# Notebook: a minibinder against the protein component of ribonuclease P

The surface to cover is an exposed strand on the target, with a basic helix on one side and a greasy groove on the other, bordered by loops near the target's N-terminus. The target is the ribonuclease P protein component from Gammaproteobacteria, which assists the enzyme's RNA in maturing tRNA. The binder is a 70-residue minibinder.

Structures and binding changes alike are computed: a model scores predicted interfaces, and nothing here is measured.

Target sequence: MSAQDFGFPDLYRLRTPADYKNVFTDPVKSTDKFFTVLAISSSLPHPRLGLAIAKKAIRKAVARNRIKRAVRESFRLQRQQIVNIDIVVLARGDAANADAHILRKSLERHWLKLVDRCDSCS

Starting design: GSEEEKKLLKEFIEELKREAKKRGFKVEIEVYEDYVEITIEAKKGITDEEIFNMNMYLFGKTFEFLDKLQ

The two are predicted to dock like this:
């Protein structure tokens, strides 16, 4: 009864690709040479992160793994400062050749920019 | 609990991968507590907009499922 009684409005409102397209129609957006980062407000007490990597943009597995590691580490270190937002990071082709340090600095700037803009949305 | 939740998640991810494949996408999905990684390969002719929409769909479905497990 309890799980079925919750109704789960947050769980079912994003049911199709079209619904997700509409949710991200007007996100807070931050873009540089390495990443496009989209963020929207969330009712959850913690952030959630999605990382998208297209193989056509980043062809070598070693590069994709380096990017994954950089994003995971940056998010883990900063997530306590990133609250009440869902974030999608799209890796761009230039990220394939960047050092991990450069990628981390790029992501750090994105996180700070998103937090600042989401605070001003209220 | 934890072992059953991991099994349910694996089965869910496999269903998503099959659904994506029907639409022309080969996907790898790795799931952590509050973090999801998607690596996507699209067939020729699929546009960047369609790739974006598929990524958003997969993220949303995966987070929705994780919320149900809690």
């Amino acid at each position: 009864m309890s799980a079925q009684d919750f109704g789960f409005p947050d769980l079912y409102r994003l049911r199709t690709p079209a619904d997700y397209k509409n949710v991200f129609t007007d996100p807070v957006k931050s873009t540089d040479k390495f990443f496009t980062v989209l963020a929207i407000s969330s009712s959850l007490p913690h952030p959630r992160l999605g990382l998208a990597i297209a193989k056509k943009a980043i062809r070598k597995a070693v590069a994709r793994n380096r990017i994954k590691r950089a994003v995971r580490e940056s998010f883990r270190l900063q997530r306590q400062q990133i609250v009440n937002i869902d974030i999608v990071v799209l890796a761009r082709g230039d990220a394939a050749n960047a050092d991990a340090h450069i990628l981390r600095k790029s992501l750090e700037r994105h996180w700070l920019k998103l937090v600042d803009r989401c605070d001003s949305c209220s | 609990g934890s072992e059953e939740e991991k099994k349910l998640l694996k089965e869910f991810i496999e269903e998503l991968k099959r659904e994506a494949k029907k639409r022309g996408f080969k996907v790898e999905i790795e799931v952590y507590e509050d973090y999801v990684e998607i690596t996507i390969e699209a067939k020729k002719g699929i546009t960047d907009e369609e790739i974006f929409n598929m990524n958003m769909y997969l993220f949303g479905k995966t987070f929705e499922f994780l919320d149900k497990l809690q």

In the starting model, binder strand 2 pairs through its backbone with the target strand around L49, L51 and I53. Beside it, binder Y35 and E37 reach the target helix carrying K68, V71 and R72. Binder helix 2 fills the groove: F52 lies on target L38 and L90, F59 on G50, L51, A52 and V88, and F63 on R48 and L49. This is the first working design.

## 1. D34K

Computed D34K vs. the working design: strongly negative for binding. D34 sits in the binder loop before strand 2, where it packs against target F75, forms a salt bridge with R79 and shares a backbone hydrogen bond with L49. The model finds no reliable placement for K34, so its contacts can't be read. A likely reason is charge: lysine would bring a second positive group towards R79. D34 stays.

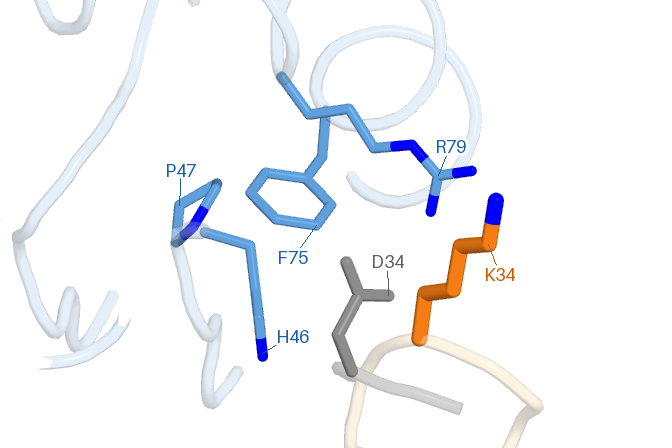
D34K laid onto the earlier design's pose, with target residues H46, P47, F75 and R79. Here and below, any dashes link polar atoms that lie close in one sampled model; the text follows the consensus of the predictions, so the two can differ.

## 2. F59G

If F59G goes ahead, the working design is predicted to remain much the better binder of the target. F59, on binder helix 2, covers target G50, L51, A52 and V88. Glycine has no side chain to cover them with, which probably explains the result, though the variant's own pose is too uncertain to inspect. F59 stays.

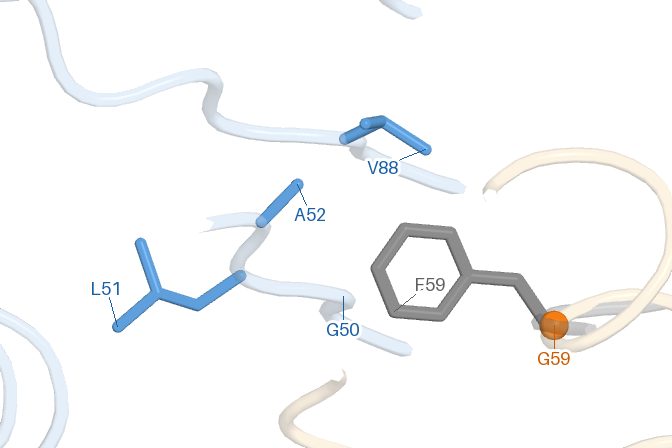
F59G laid onto the earlier design's pose, with target residues G50, L51, A52 and V88.

## 3. E28L/F63L

It would seem that E28L/F63L leaves predicted affinity for the target lower. On binder strand 1, E28 has a salt bridge with target K55; L28 touches nothing steadily. On helix 2, F63 rests on R48 and L49, while L63 keeps R48, gains D86 and loses L49. The pose shifts, with M56 gaining L90 and E37 losing L51. Losing a charge pair and an aromatic ring may both matter, but the pair can't be separated. Neither mutation is kept.

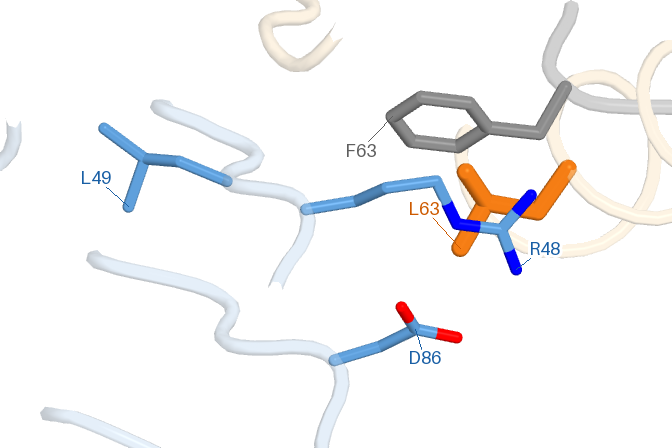
The F63L mutation, with target residues R48, L49 and D86.

## 4. F52H

Computed F52H vs. the working design: strongly negative for binding. F52 lies on target L38 and L90 from binder helix 2. H52 still packs on L90, adds T36 and R92, and hydrogen-bonds to T36, but it loses L38 and the binder settles into a different pose. Histidine is more polar than phenylalanine, so it is probably a poorer match for this greasy spot. F52 stays.

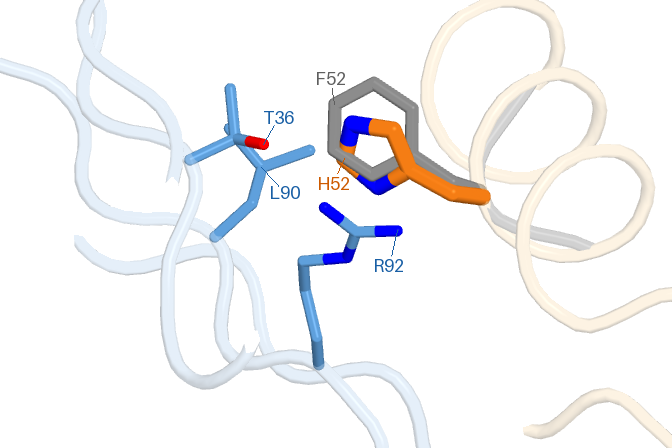
F52H, with the old binder laid onto the new pose and target residues T36, L90 and R92.

## 5. F63Y/D67L

If F63Y/D67L goes ahead, the working design is expected to be far the better binder of the target. Y63 leaves target R48 and L49 for L44, and L67 loses the salt bridge that D67 makes with R48. Elsewhere, the pose shift costs E28 its salt bridge with K55, D34 its backbone bond with L49 and Y35 its packing on L51. E41 picks up a salt bridge with K55, but K26 now sits near that same positive charge. The loss of D67's charge may contribute; the share of each mutation is unknown. Both are dropped.

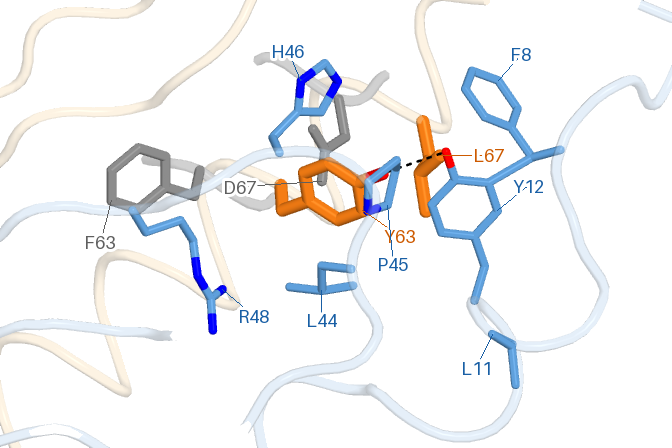
F63Y/D67L, with target residues F8, L11, Y12, L44, P45, H46 and R48.

## 6. F63E

It would seem that F63E leaves predicted affinity for the target much lower. This time position 63 changes alone. The phenylalanine packs on target R48 and L49; E63 only grazes R48, and the pose shifts. A negative charge near an arginine might look promising, yet no salt bridge appears in the model. The loss of a large greasy ring is the likelier influence. F63 stays.

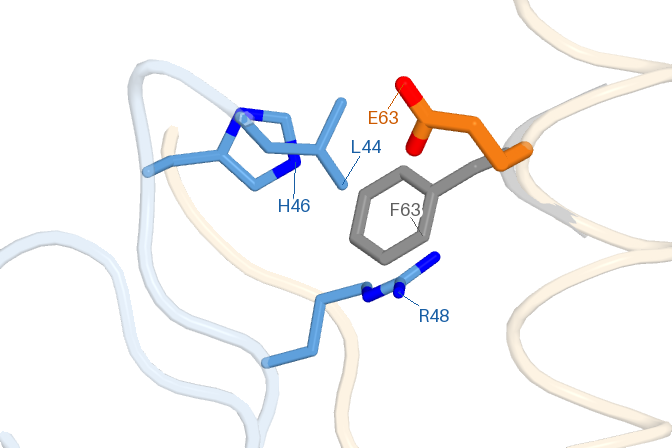
F63E, with the old binder laid onto the new pose and target residues L44, H46 and R48.

## 7. F52A/D67I

Computed F52A/D67I vs. the working design: strongly negative for binding. A52 makes only slight contact with target L38 and loses L90. I67 has lost the salt bridge with R48 and merely brushes Y12. The pose shifts as well. Alanine is probably too small to replace the ring at 52, but the change at 67 came with it, so neither can be blamed alone. Both are dropped.

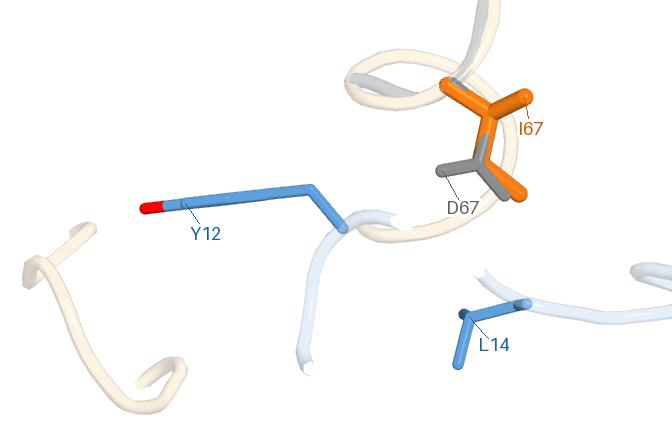
The D67I mutation, with the old binder laid onto the new pose and target residues Y12 and L14.

## 8. F52D

If F52D goes ahead, the working design is predicted to be far the better binder of the target. In place of a ring against target L38 and L90, the binder would carry a negative charge. Burying charge against two leucines is usually costly, which likely accounts for the drop. The model offers no dependable pose for D52. F52 stays.

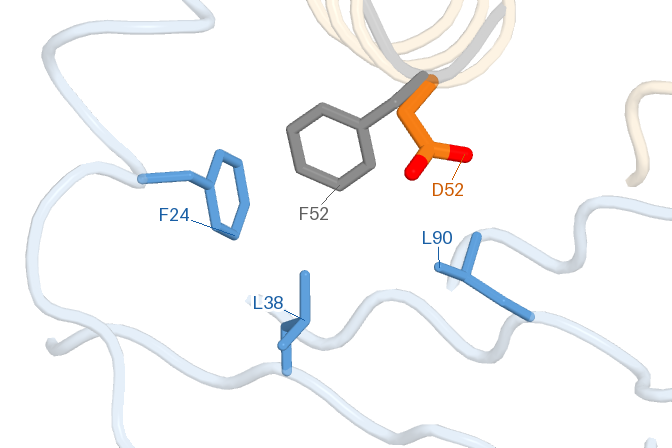
F52D laid onto the earlier design's pose, with target residues F24, L38 and L90.

## 9. D34H

It would seem that D34H leaves predicted affinity for the target higher. H34 gives up the packing on target F75 and the salt bridge with R79. It keeps the backbone hydrogen bond with L49 and packs on H46 instead. Histidine's aromatic ring may suit H46, and unlike lysine it is mostly uncharged at neutral pH. D34H is carried forward, and the working design now has H34.

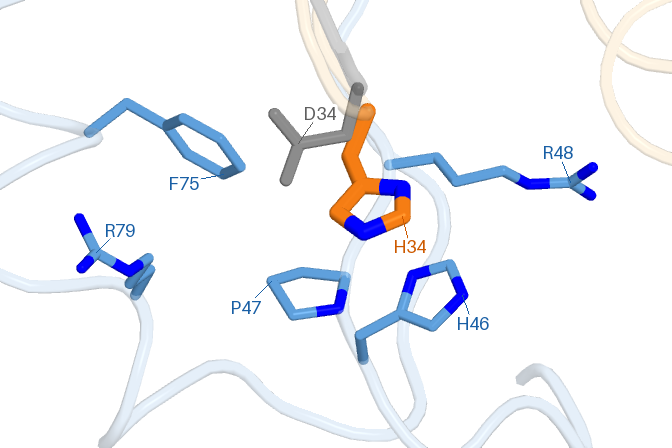
D34H, with target residues H46, P47, R48, F75 and R79.

## 10. M56F

Computed M56F vs. the working design: strongly negative for binding. M56, on binder helix 2, packs on target F24 and V88, and F56 packs on the same two residues. The contacts therefore don't explain the drop. Phenylalanine is stiffer and bulkier than methionine, so a poorer fit is possible, but the model doesn't show one directly. M56 stays.

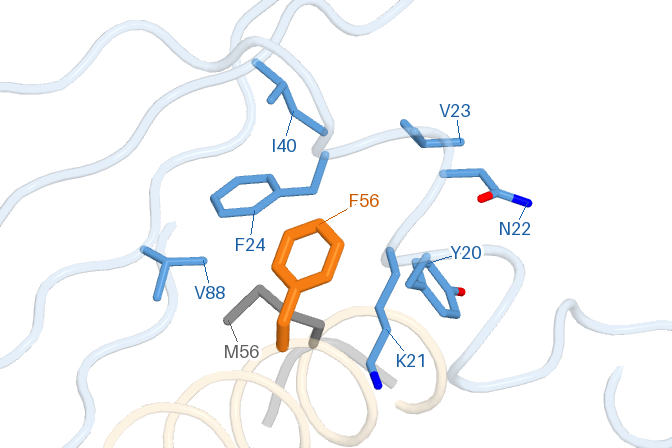
M56F, with target residues Y20, K21, N22, V23, F24, I40 and V88.

## 11. F25D/Y57E

If F25D/Y57E goes ahead, the working design is expected to be much the better binder of the target. Neither position has a steady target contact in the current working design, and neither gains one. The pose shifts, however, and strand 2 suffers: Y35 loses target V71 and I40 loses A54. Replacing two aromatic rings with acids may disturb the binder itself, though the contacts can't confirm that or divide the effect. Both mutations are dropped.

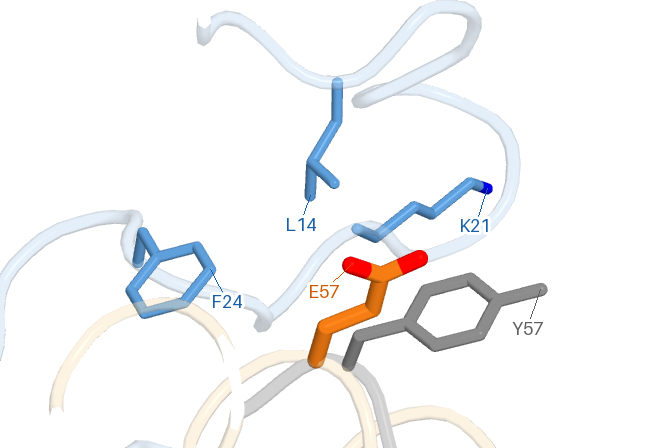
The Y57E mutation, with target residues L14, K21 and F24.

## 12. F59Y

It would seem that F59Y leaves predicted affinity for the target far lower. Tyrosine keeps the ring and adds a hydroxyl. Y59 packs on target F24 and A52 and hydrogen-bonds to the backbone of L51, but its packing on G50, L51 and V88 is gone and the pose shifts. The added polar group probably sits poorly in this greasy groove, and the new hydrogen bond doesn't make up for it. F59 stays.

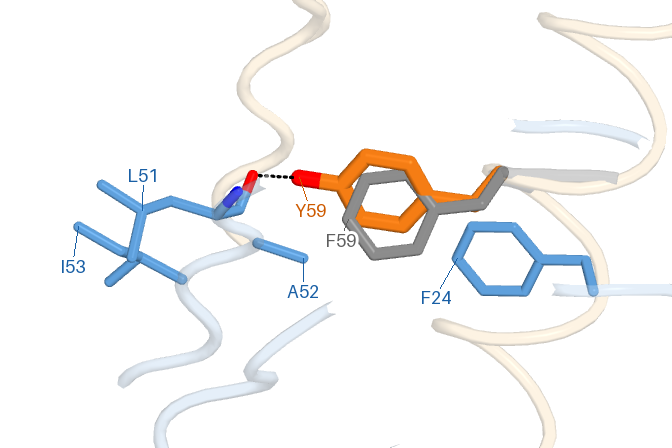
F59Y, with the old binder laid onto the new pose and target residues F24, L51, A52 and I53.

## 13. F25M/K61Q

Computed F25M/K61Q vs. the working design: positive for binding. Position 25, on binder strand 1, has no steady target contact before or after. K61, on helix 2, has none either, but Q61 packs on target L14 and Y20 and hydrogen-bonds to the backbone of R15. Helix 1 also engages, with L8 on F8, F12 on L14 and R23 on P17, while I40 loses A54. Removing a positive charge near R15 may help, but the two mutations aren't separated. Both are carried forward.

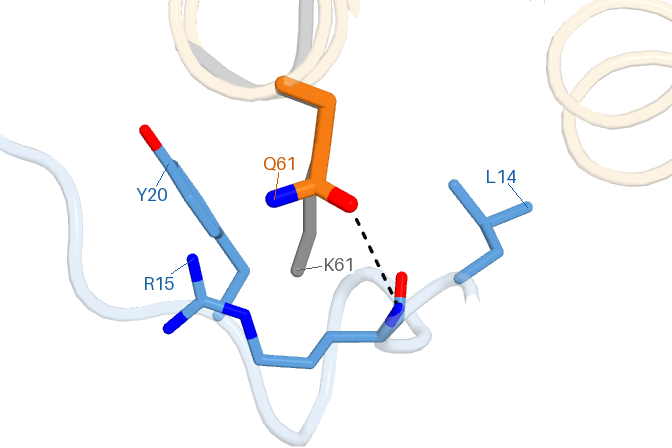
The K61Q mutation, with the old binder laid onto the new pose and target residues L14, R15 and Y20.

## 14. Y57W

If Y57W goes ahead, the working design is predicted to be matched as a binder of the target. In the current pose, Y57 packs on target R15, T16, P17 and Y20 and hydrogen-bonds to the backbone of R15. W57 keeps all of this and adds L14, while L8 loses F8. Both side chains are large aromatics with a polar group, which fits the even result. Y57 stays.

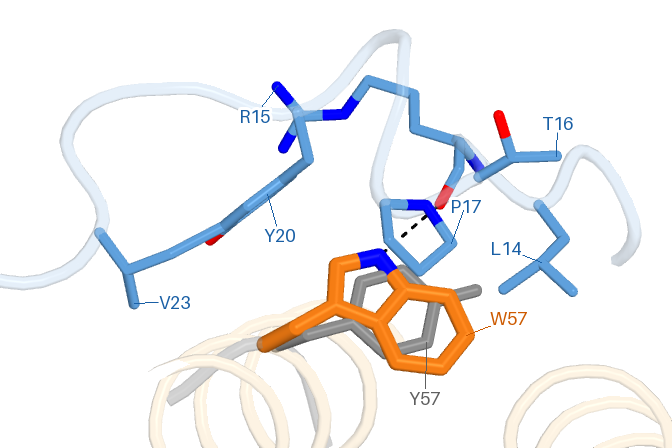
Y57W, with target residues L14, R15, T16, P17, Y20 and V23.

## 15. F12Q/F63L

It would seem that F12Q/F63L leaves predicted affinity for the target lower. On binder helix 1, F12 packs on target L14, which Q12 hardly reaches. L63 keeps R48 but loses L49. F59 gains F24 and L49 while losing L51 and A52, H34 gains R48, and L8 loses F8. Less greasy, aromatic surface is a plausible cause, shared between the mutations in unknown parts. Neither is kept.

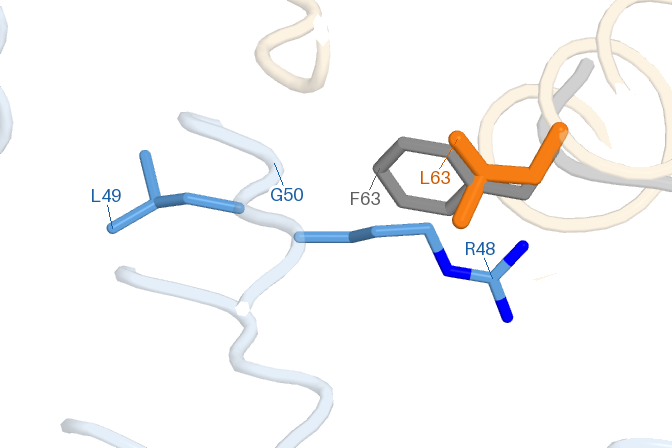
The F63L mutation, with target residues R48, L49 and G50.

## 16. T39V

Computed T39V vs. the working design: flat for binding. T39, on binder strand 2, packs on target I53 and K55. V39 keeps K55 and loses I53, while L69 gains Y12 elsewhere. Valine is close to threonine in size, which may be why so little changes. T39 stays.

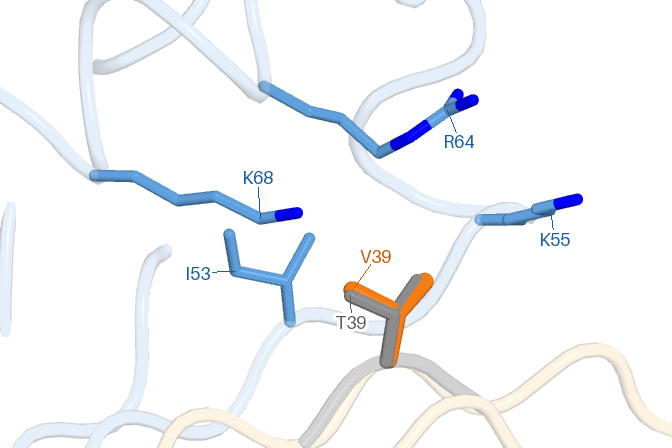
T39V, with target residues I53, K55, R64 and K68.

## 17. E41D/Y57W

If E41D/Y57W goes ahead, the working design is expected to be matched as a binder of the target. D41 still packs on target K55 but no longer forms the salt bridge that E41 makes, perhaps because aspartate is shorter. W57 again adds L14 to the contacts of Y57. Elsewhere, M56 loses F24 and Q61 loses its bond to the backbone of R15. The contacts don't show why these losses leave the prediction level. Neither mutation is kept.

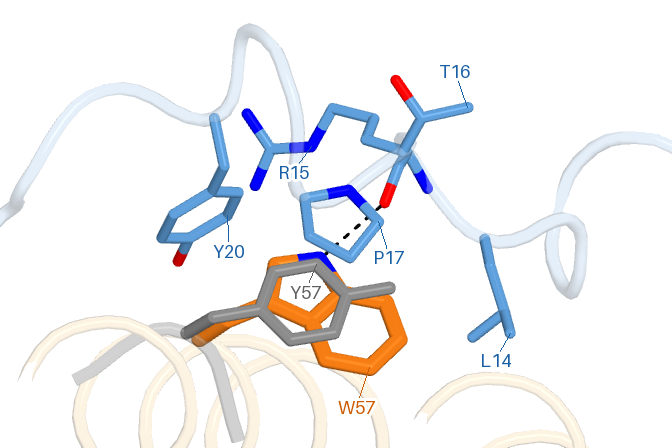
The Y57W mutation, with target residues L14, R15, T16, P17 and Y20.

## The best design

The overall best is the working design with D34H, F25M and K61Q. It is predicted to bind far better than the starting design, and its modelled interface is confident.

Final design: GSEEEKKLLKEFIEELKREAKKRGMKVEIEVYEHYVEITIEAKKGITDEEIFNMNMYLFGQTFEFLDKLQ

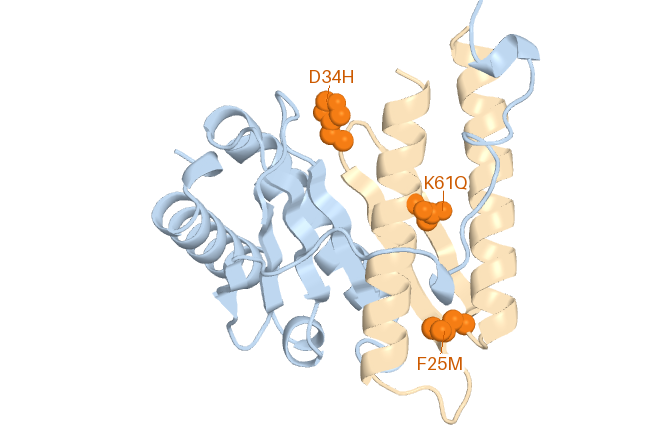
The whole final complex, with the target pale blue, the binder pale orange and the side chains that differ from the start as orange spheres.

## What this target wants from a binder

The predictions favor a strand that pairs with the target backbone from L49 to K55, next to a helix that fills the groove with greasy side chains. Binder F52 and F59 are the clearest anchors. At 52, histidine and aspartate each fall far behind; at 59, so do glycine and even tyrosine. Both positions are best left as phenylalanine. At 63, phenylalanine is also favored: glutamate alone does badly, while leucine and tyrosine lose only in company with other mutations. M56 is best kept, although the contacts don't say why phenylalanine fails there.

Around the edge, polar groups have a place. Position 34 favors histidine near target H46 and disfavors lysine near R79. Position 57 accepts tyrosine or tryptophan beside R15 and P17. Glutamine at 61 looks useful near R15, though it arrived together with F25M. Acids facing target K55, K56, R48 and R72 suit this basic surface, but the evidence for any single one is thin: D67 was replaced only in pairs, and E41D left the prediction level.

What to avoid is charge or added polarity in the groove, a lost ring at its anchors, and extra positive charge near the target's arginines.